Student: The target is the bacterial tRNA threonylcarbamoyladenosine biosynthesis protein TsaE.

Target sequence: MKEIKTFTSCRPEETEEFAVELAKLFKPGDVVLLNGDLGSGKTFLVKAICKIWQNLDEPSSPTFTLINHYQGRVPVNHFDFYRLTCVAELDQLGWEEWINNISVTFIEWPRLIEEQLDSFYKLTIEMKGNCRYFTLLRSEKKQ

Starting minibinder: MSVKEEIEAFLPKLEREMRERGLKPKLAVANLSQGLKNYLNGKITEESVLFMKSVYEKVLEKHQ

Backbone model:
Amino acid sequence: MKEIKTFTSCRPEETEEFAVELAKLFKPGDVVLLNGDLGSGKTFLVKAICKIWQNLDEPSSPTFTLINHYQGRVPVNHFDFYRLTCVAELDQLGWEEWINNISVTFIEWPRLIEEQLDSFYKLTIEMKGNCRYFTLLRSEKKQ
Amino acid sequence: MSVKEEIEAFLPKLEREMRERGLKPKLAVANLSQGLKNYLNGKITEESVLFMKSVYEKVLEKHQ
Repeated sequence: MKEIKTFTSCRPEETEEFAVELAKLFKPGDVVLLNGDLGSGKTFLVKAICKIWQNLDEPSSPTFTLINHYQGRVPVNHFDFYRLTCVAELDQLGWEEWINNISVTFIEWPRLIEEQLDSFYKLTIEMKGNCRYFTLLRSEKKQ
Repeated sequence: MSVKEEIEAFLPKLEREMRERGLKPKLAVANLSQGLKNYLNGKITEESVLFMKSVYEKVLEKHQ
């Protein structure tokens, strides 16, 4: 993993500023793994990015739906695999068929899927006090 | 046929055909069912719920 960017946010407005930077960086076809505890702001960040891309659909937490899709200027797939227990469940959701060259895919709770992916960003959110510390990494080929 | 009717007709087909192909349909059916509810509540567009259906059509084709 190669470090691309770090950011510190101590209020929602600062997280929205970081979302502007991420919206410029992420391109159609990118996969972004979101790693952080409950309440760390994973869904908030996805919503902020979708707003910048003027998505027509109303983003919401996919914890119970497992996969949401948001149409817009940059179409978005939004996964949450917190409740999944095994790789077979990923296959039954057809996870590969959701990922394409025209959407950006955000994956919350990515532990089961990370080993299945060749190319991705990993965004880690650590909470300390009133602040969130974001670290953005890029996958490297391991052969 | 309306989008509502199209998705409602597809859901039992998806469940049946996934079982015939040895796939457990619970998660896929639940996901598309919620997509339909979100569409009917105005949370997502027609294009989004039809895209979701198209994904599961590809899943069925892949596992014939």

Tutor: The structures and binding changes we discuss are all computed predictions, not measurements.

Student: What does the first step, I44K in a binder loop, do?

Tutor: It is predicted to bind much more weakly. Ile44 rests against the target's Asp57, and with lysine the binder cannot be placed reliably. A positive charge near an aspartate looks attractive, but this loop seems to need the hydrophobic shape of isoleucine.

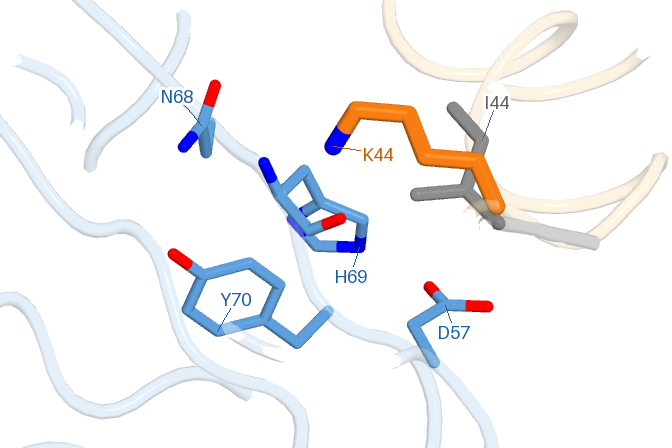
I44K laid onto the earlier pose near target Asp57 and His69, with the old side chain gray, the new one orange and target residues blue. Here and below, any dashes link polar atoms that lie close in one sampled model; some don't hold up in repeat predictions, and the text doesn't count them.

Student: And S48R, in the binder's third helix?

Tutor: The modelled interaction gets far weaker. Ser48 hydrogen-bonds to the target's Asp57 and the backbone of its Gln71. Arginine bonds to target His69 and Asn77 instead, while binder Leu27 loses touch with target Glu89 and Leu93. Fitting in the long side chain probably shifts the binder.

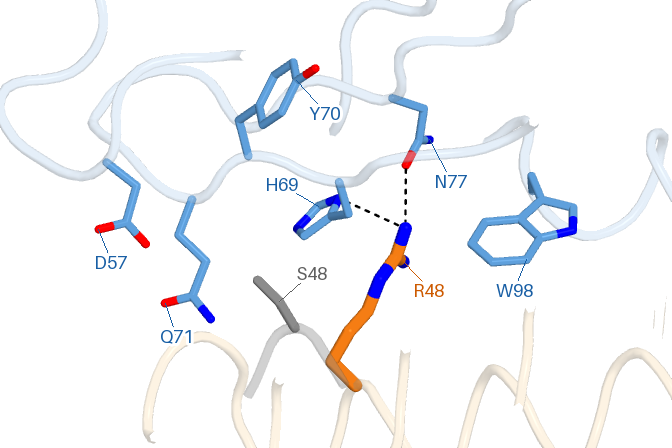
S48R with target Asp57, His69, Gln71, Asn77 and Trp98.

Student: What about F51A, a turn further along?

Tutor: That makes a poorer predicted binder. The Phe51 ring lies against the target's His69 and Trp98, whereas alanine only grazes His69. A methyl group is presumably too small to cover this aromatic patch.

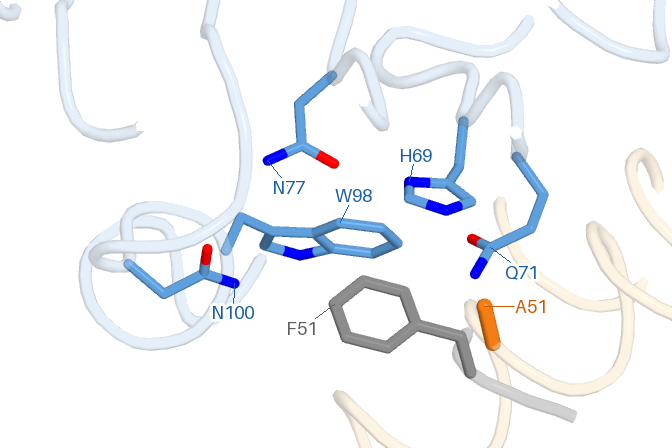
F51A with target His69 and Trp98.

Student: How does V55D fare, on the same helix?

Tutor: It is computed to be strongly unfavorable. Val55 sits against the target's Glu97 and Trp98, and the variant has no dependable bound structure. Aspartate would likely be repelled by the glutamate and lose favorable contact with water beside the tryptophan.

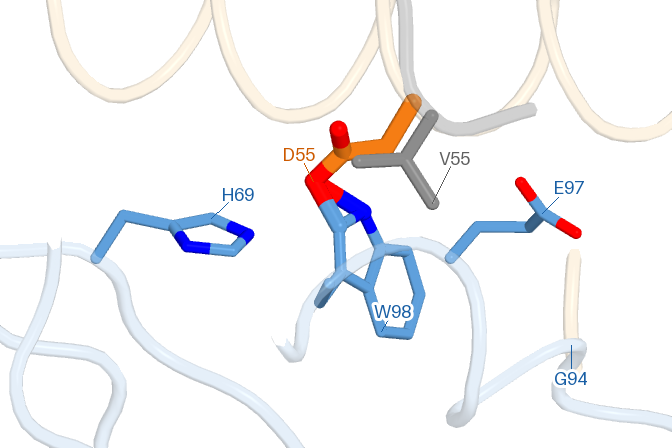
V55D with target Glu97 and Trp98.

Student: Back in the loop, what does K43R do?

Tutor: Predicted binding is essentially unchanged, so lysine stays. Both residues make a backbone-to-backbone hydrogen bond with the target's Glu58. That bond uses no side-chain atoms, which may explain the tolerance.

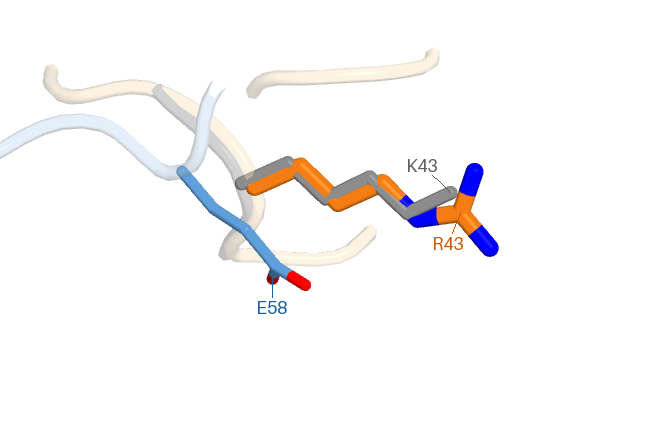
K43R with target Glu58.

Student: What happens with S48Q?

Tutor: It is a much poorer predicted binder. Serine's bonds to target Asp57 and Gln71 give way to a complex too uncertain to interpret. Glutamine can also hydrogen-bond, so, as with arginine, length is the likely problem.

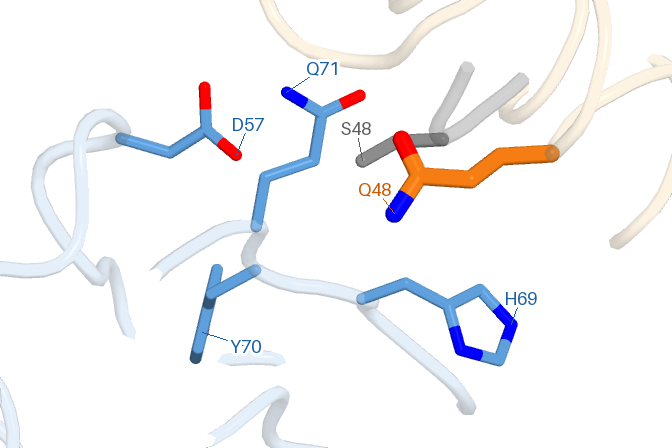
S48Q with target Asp57, His69 and Gln71.

Student: And Y56Q, in the third helix?

Tutor: This variant is predicted to bind far more weakly. Tyr56 contacts the target's Leu93 and Trp98, and with glutamine no trustworthy arrangement emerges. A flexible polar amide probably cannot replace a broad ring on that hydrophobic surface.

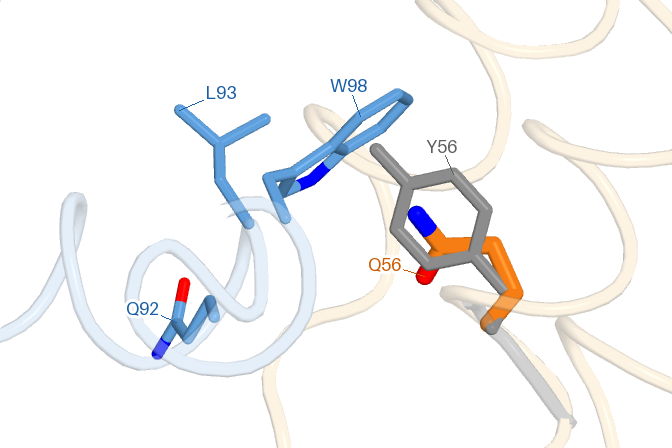
Y56Q laid onto the earlier pose, with target Leu93 and Trp98.

Student: What comes of I44L?

Tutor: The modelled interaction gets weaker. Leucine touches the target's Asp57 just as isoleucine does, so the contacts don't explain it. Isoleucine's branch next to the backbone may suit the loop better.

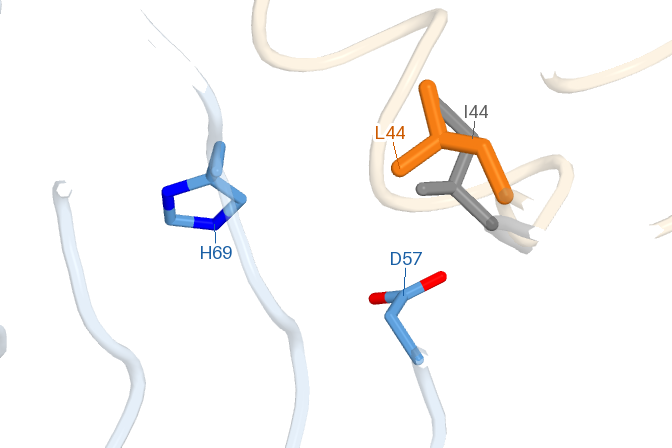
I44L with target Asp57 and His69.

Student: How about F51N?

Tutor: That is computed to be very unfavorable. Asparagine keeps the contact with target His69 but loses Trp98. Both replacements of binder Phe51 give up the tryptophan, and this one may also pay for partly burying a polar group.

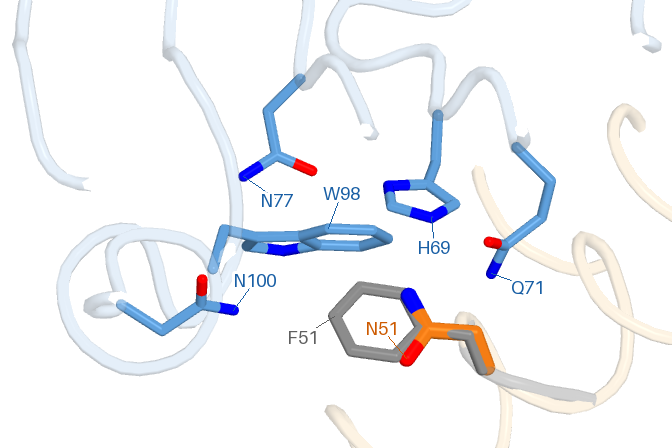
F51N with target His69 and Trp98.

Student: What does S48T do?

Tutor: It is predicted to bind more tightly and becomes the best design so far. Threonine keeps the hydrogen bond to target Asp57 and adds packing against Asp57 and His69. The bond to the target's Gln71 backbone goes, as does a salt bridge from binder Lys62 to target Glu96. The extra methyl seems to fill a small space where glutamine and arginine fit poorly.

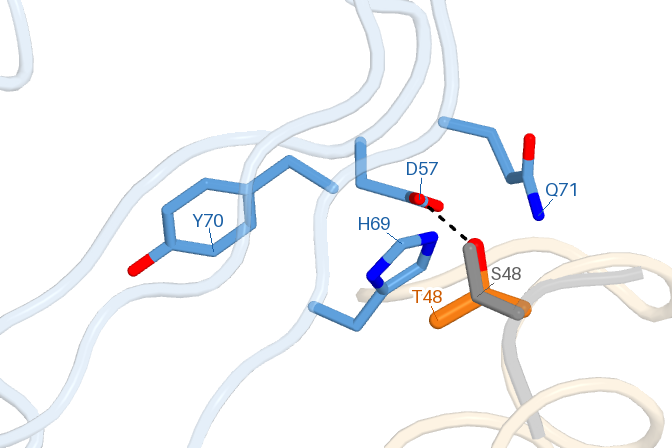
S48T with target Asp57, His69 and Gln71.

Student: With Thr48 carried forward, what about M52V in the same helix?

Tutor: The modelled interaction becomes much weaker. Methionine and valine both touch the target's Trp98, so the contacts offer no clear cause. Valine is shorter and less comfortable in a helix, and either could matter.

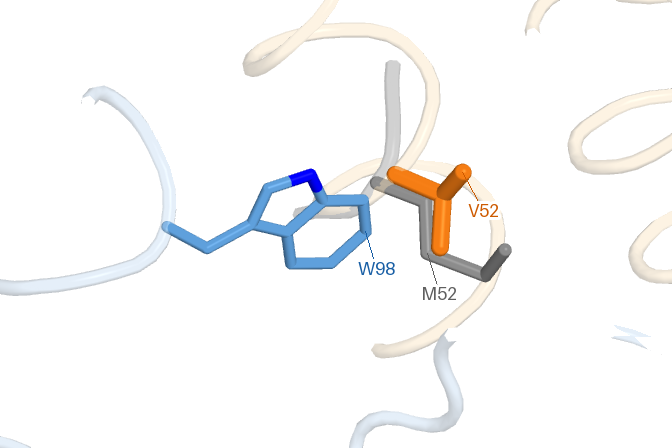
M52V with target Trp98.

Student: And K62R, near the end of that helix?

Tutor: It is a poorer predicted binder than the best design so far. Either residue forms a salt bridge with the target's Glu97, leaving the difference unexplained. Keeping the charge does not guarantee a neutral mutation.

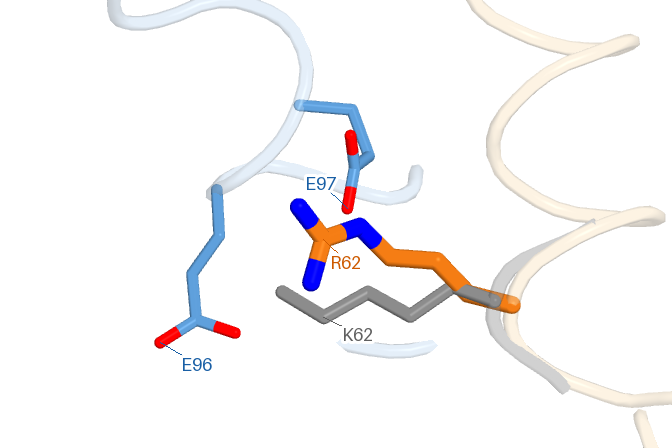
K62R with target Glu96 and Glu97.

Student: How does M52H turn out?

Tutor: This step is computed to be favorable, and His52 joins Thr48 in the best design so far. Like methionine, histidine lies against target Trp98. Elsewhere, binder Tyr56 picks up contact with target Leu93, and binder Lys62 regains its bridge to target Glu96. A flat ring may fit the tryptophan better than methionine or valine does, helping to seat the helix.

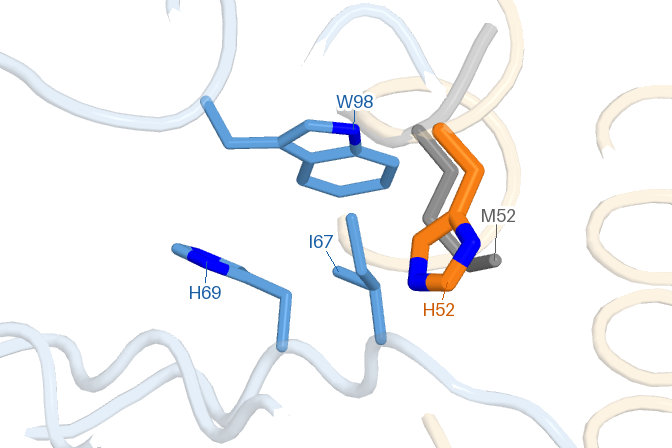
M52H with target Ile67, His69 and Trp98.

Student: What about V59L, also in the third helix?

Tutor: The modelled interaction gets stronger, so Leu59 is kept too. Valine touches the target's Glu97, while leucine meets its Gly94, although binder Tyr56 loses the contact with target Leu93. Glycine has no side chain, and the longer leucine plausibly settles into the room it leaves.

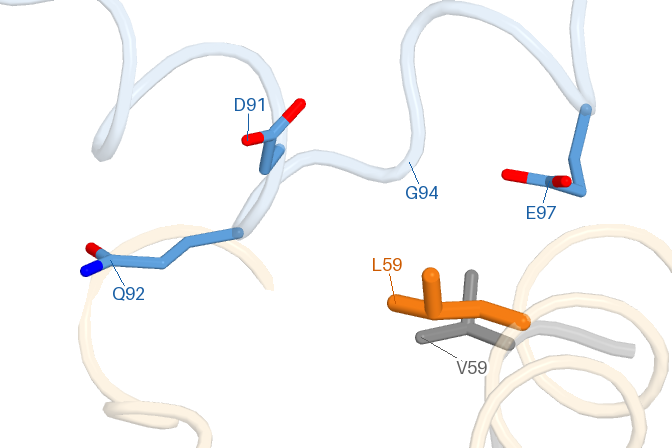
V59L with target Gly94 and Glu97.

Student: Over in the binder's second helix, what does L27G do?

Tutor: It is predicted to bind much more weakly. Leu27 nestles among the target's Leu66, Glu89 and Leu93, and with glycine the binder's placement is uncertain. Removing the side chain probably empties a hydrophobic anchor site and may loosen the helix.

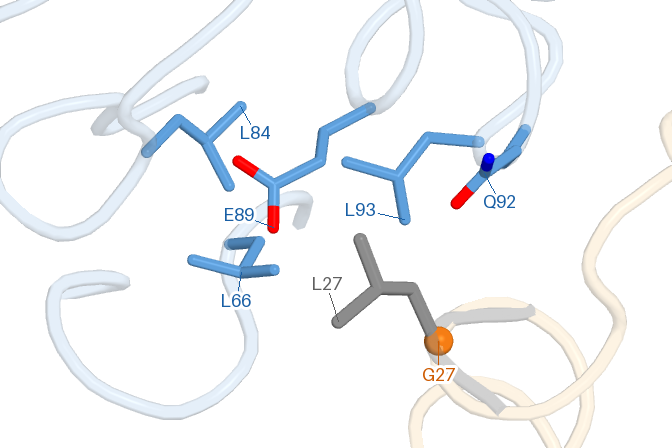
L27G laid onto the earlier pose, with target Leu66, Glu89 and Leu93.

Student: And L59R?

Tutor: That mutation is computed to be unfavorable, so leucine stays. On the target, arginine retains the Gly94 contact and adds a salt bridge to Glu97 and a hydrogen bond to the Asp91 backbone. Binder Leu27 also gains contact with target Gln92, but binder Lys62 loses its bridge to target Glu96. The new polar bonds may not repay the cost of ordering arginine and stripping its water.

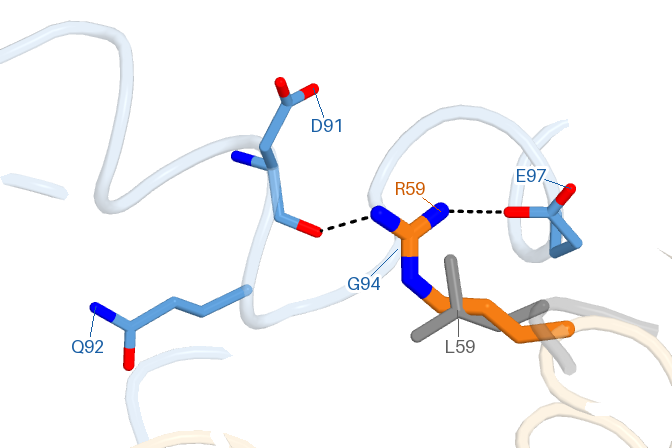
L59R with target Asp91, Gly94 and Glu97.

Student: What about K24L, in the loop before the second helix?

Tutor: It gives a far poorer predicted binder. Leucine keeps lysine's contact with target Gln92 and adds a hydrogen bond to it through its own backbone, so the contacts don't account for the drop. Perhaps lysine's charge suits this acidic stretch of the target.

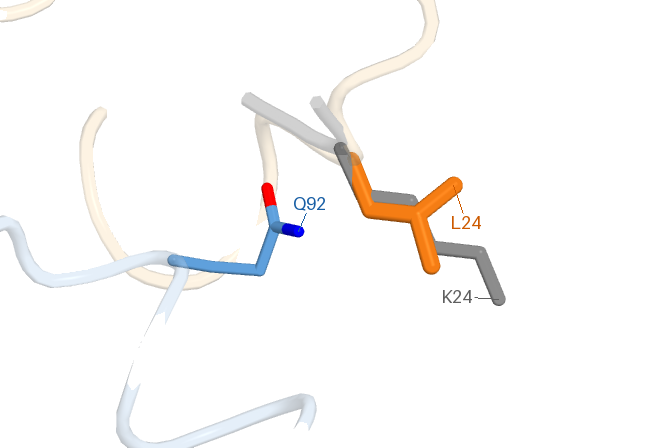
K24L with target Gln92.

Student: Which design is best overall?

Tutor: The one with S48T+M52H+V59L. It is predicted to bind far more tightly than the start, and its interface is modelled with confidence.

Final sequence: MSVKEEIEAFLPKLEREMRERGLKPKLAVANLSQGLKNYLNGKITEETVLFHKSVYEKLLEKHQ

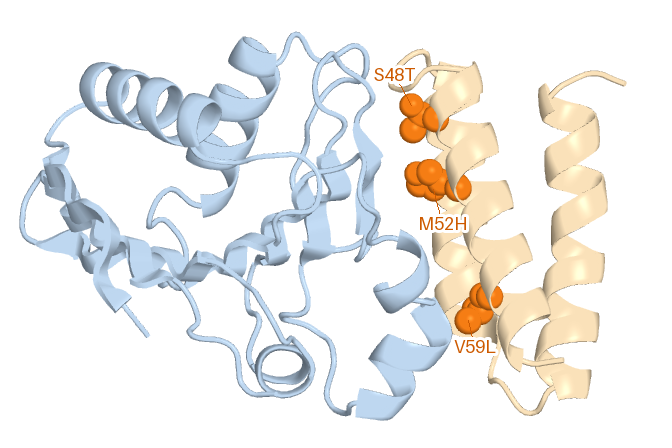
The whole final complex, with the target pale blue, the binder pale orange and the side chains changed by S48T+M52H+V59L as orange spheres.

Student: So what does this target want from a binder?

Tutor: The predictions favor surrounding the target's Trp98 with rings at binder positions 51, 52 and 56 and a nonpolar valine at 55. They also favor leucine at 27, against target Leu66 and Leu93, and at 59, against target Gly94. Near target Asp57, they prefer isoleucine at 44 and a small hydroxyl side chain at 48, with threonine ahead of serine.

Polar contacts complete the modelled interface. Binder Asn31 bonds to the target backbone at Thr65 and Ile67, and binder Thr45 to target Asp57, though no step tests either. Lysine is favored at 24, and at 62, where it pairs with target Glu96 and Glu97.

The predictions argue against long side chains at 48, valine at 52, a negative charge at 55, and small or polar substitutes for the binder's Leu27, Phe51 and Tyr56. Even beside acidic target residues, positions 44 and 59 fare better with a well-fitting hydrophobic side chain than with a positive charge.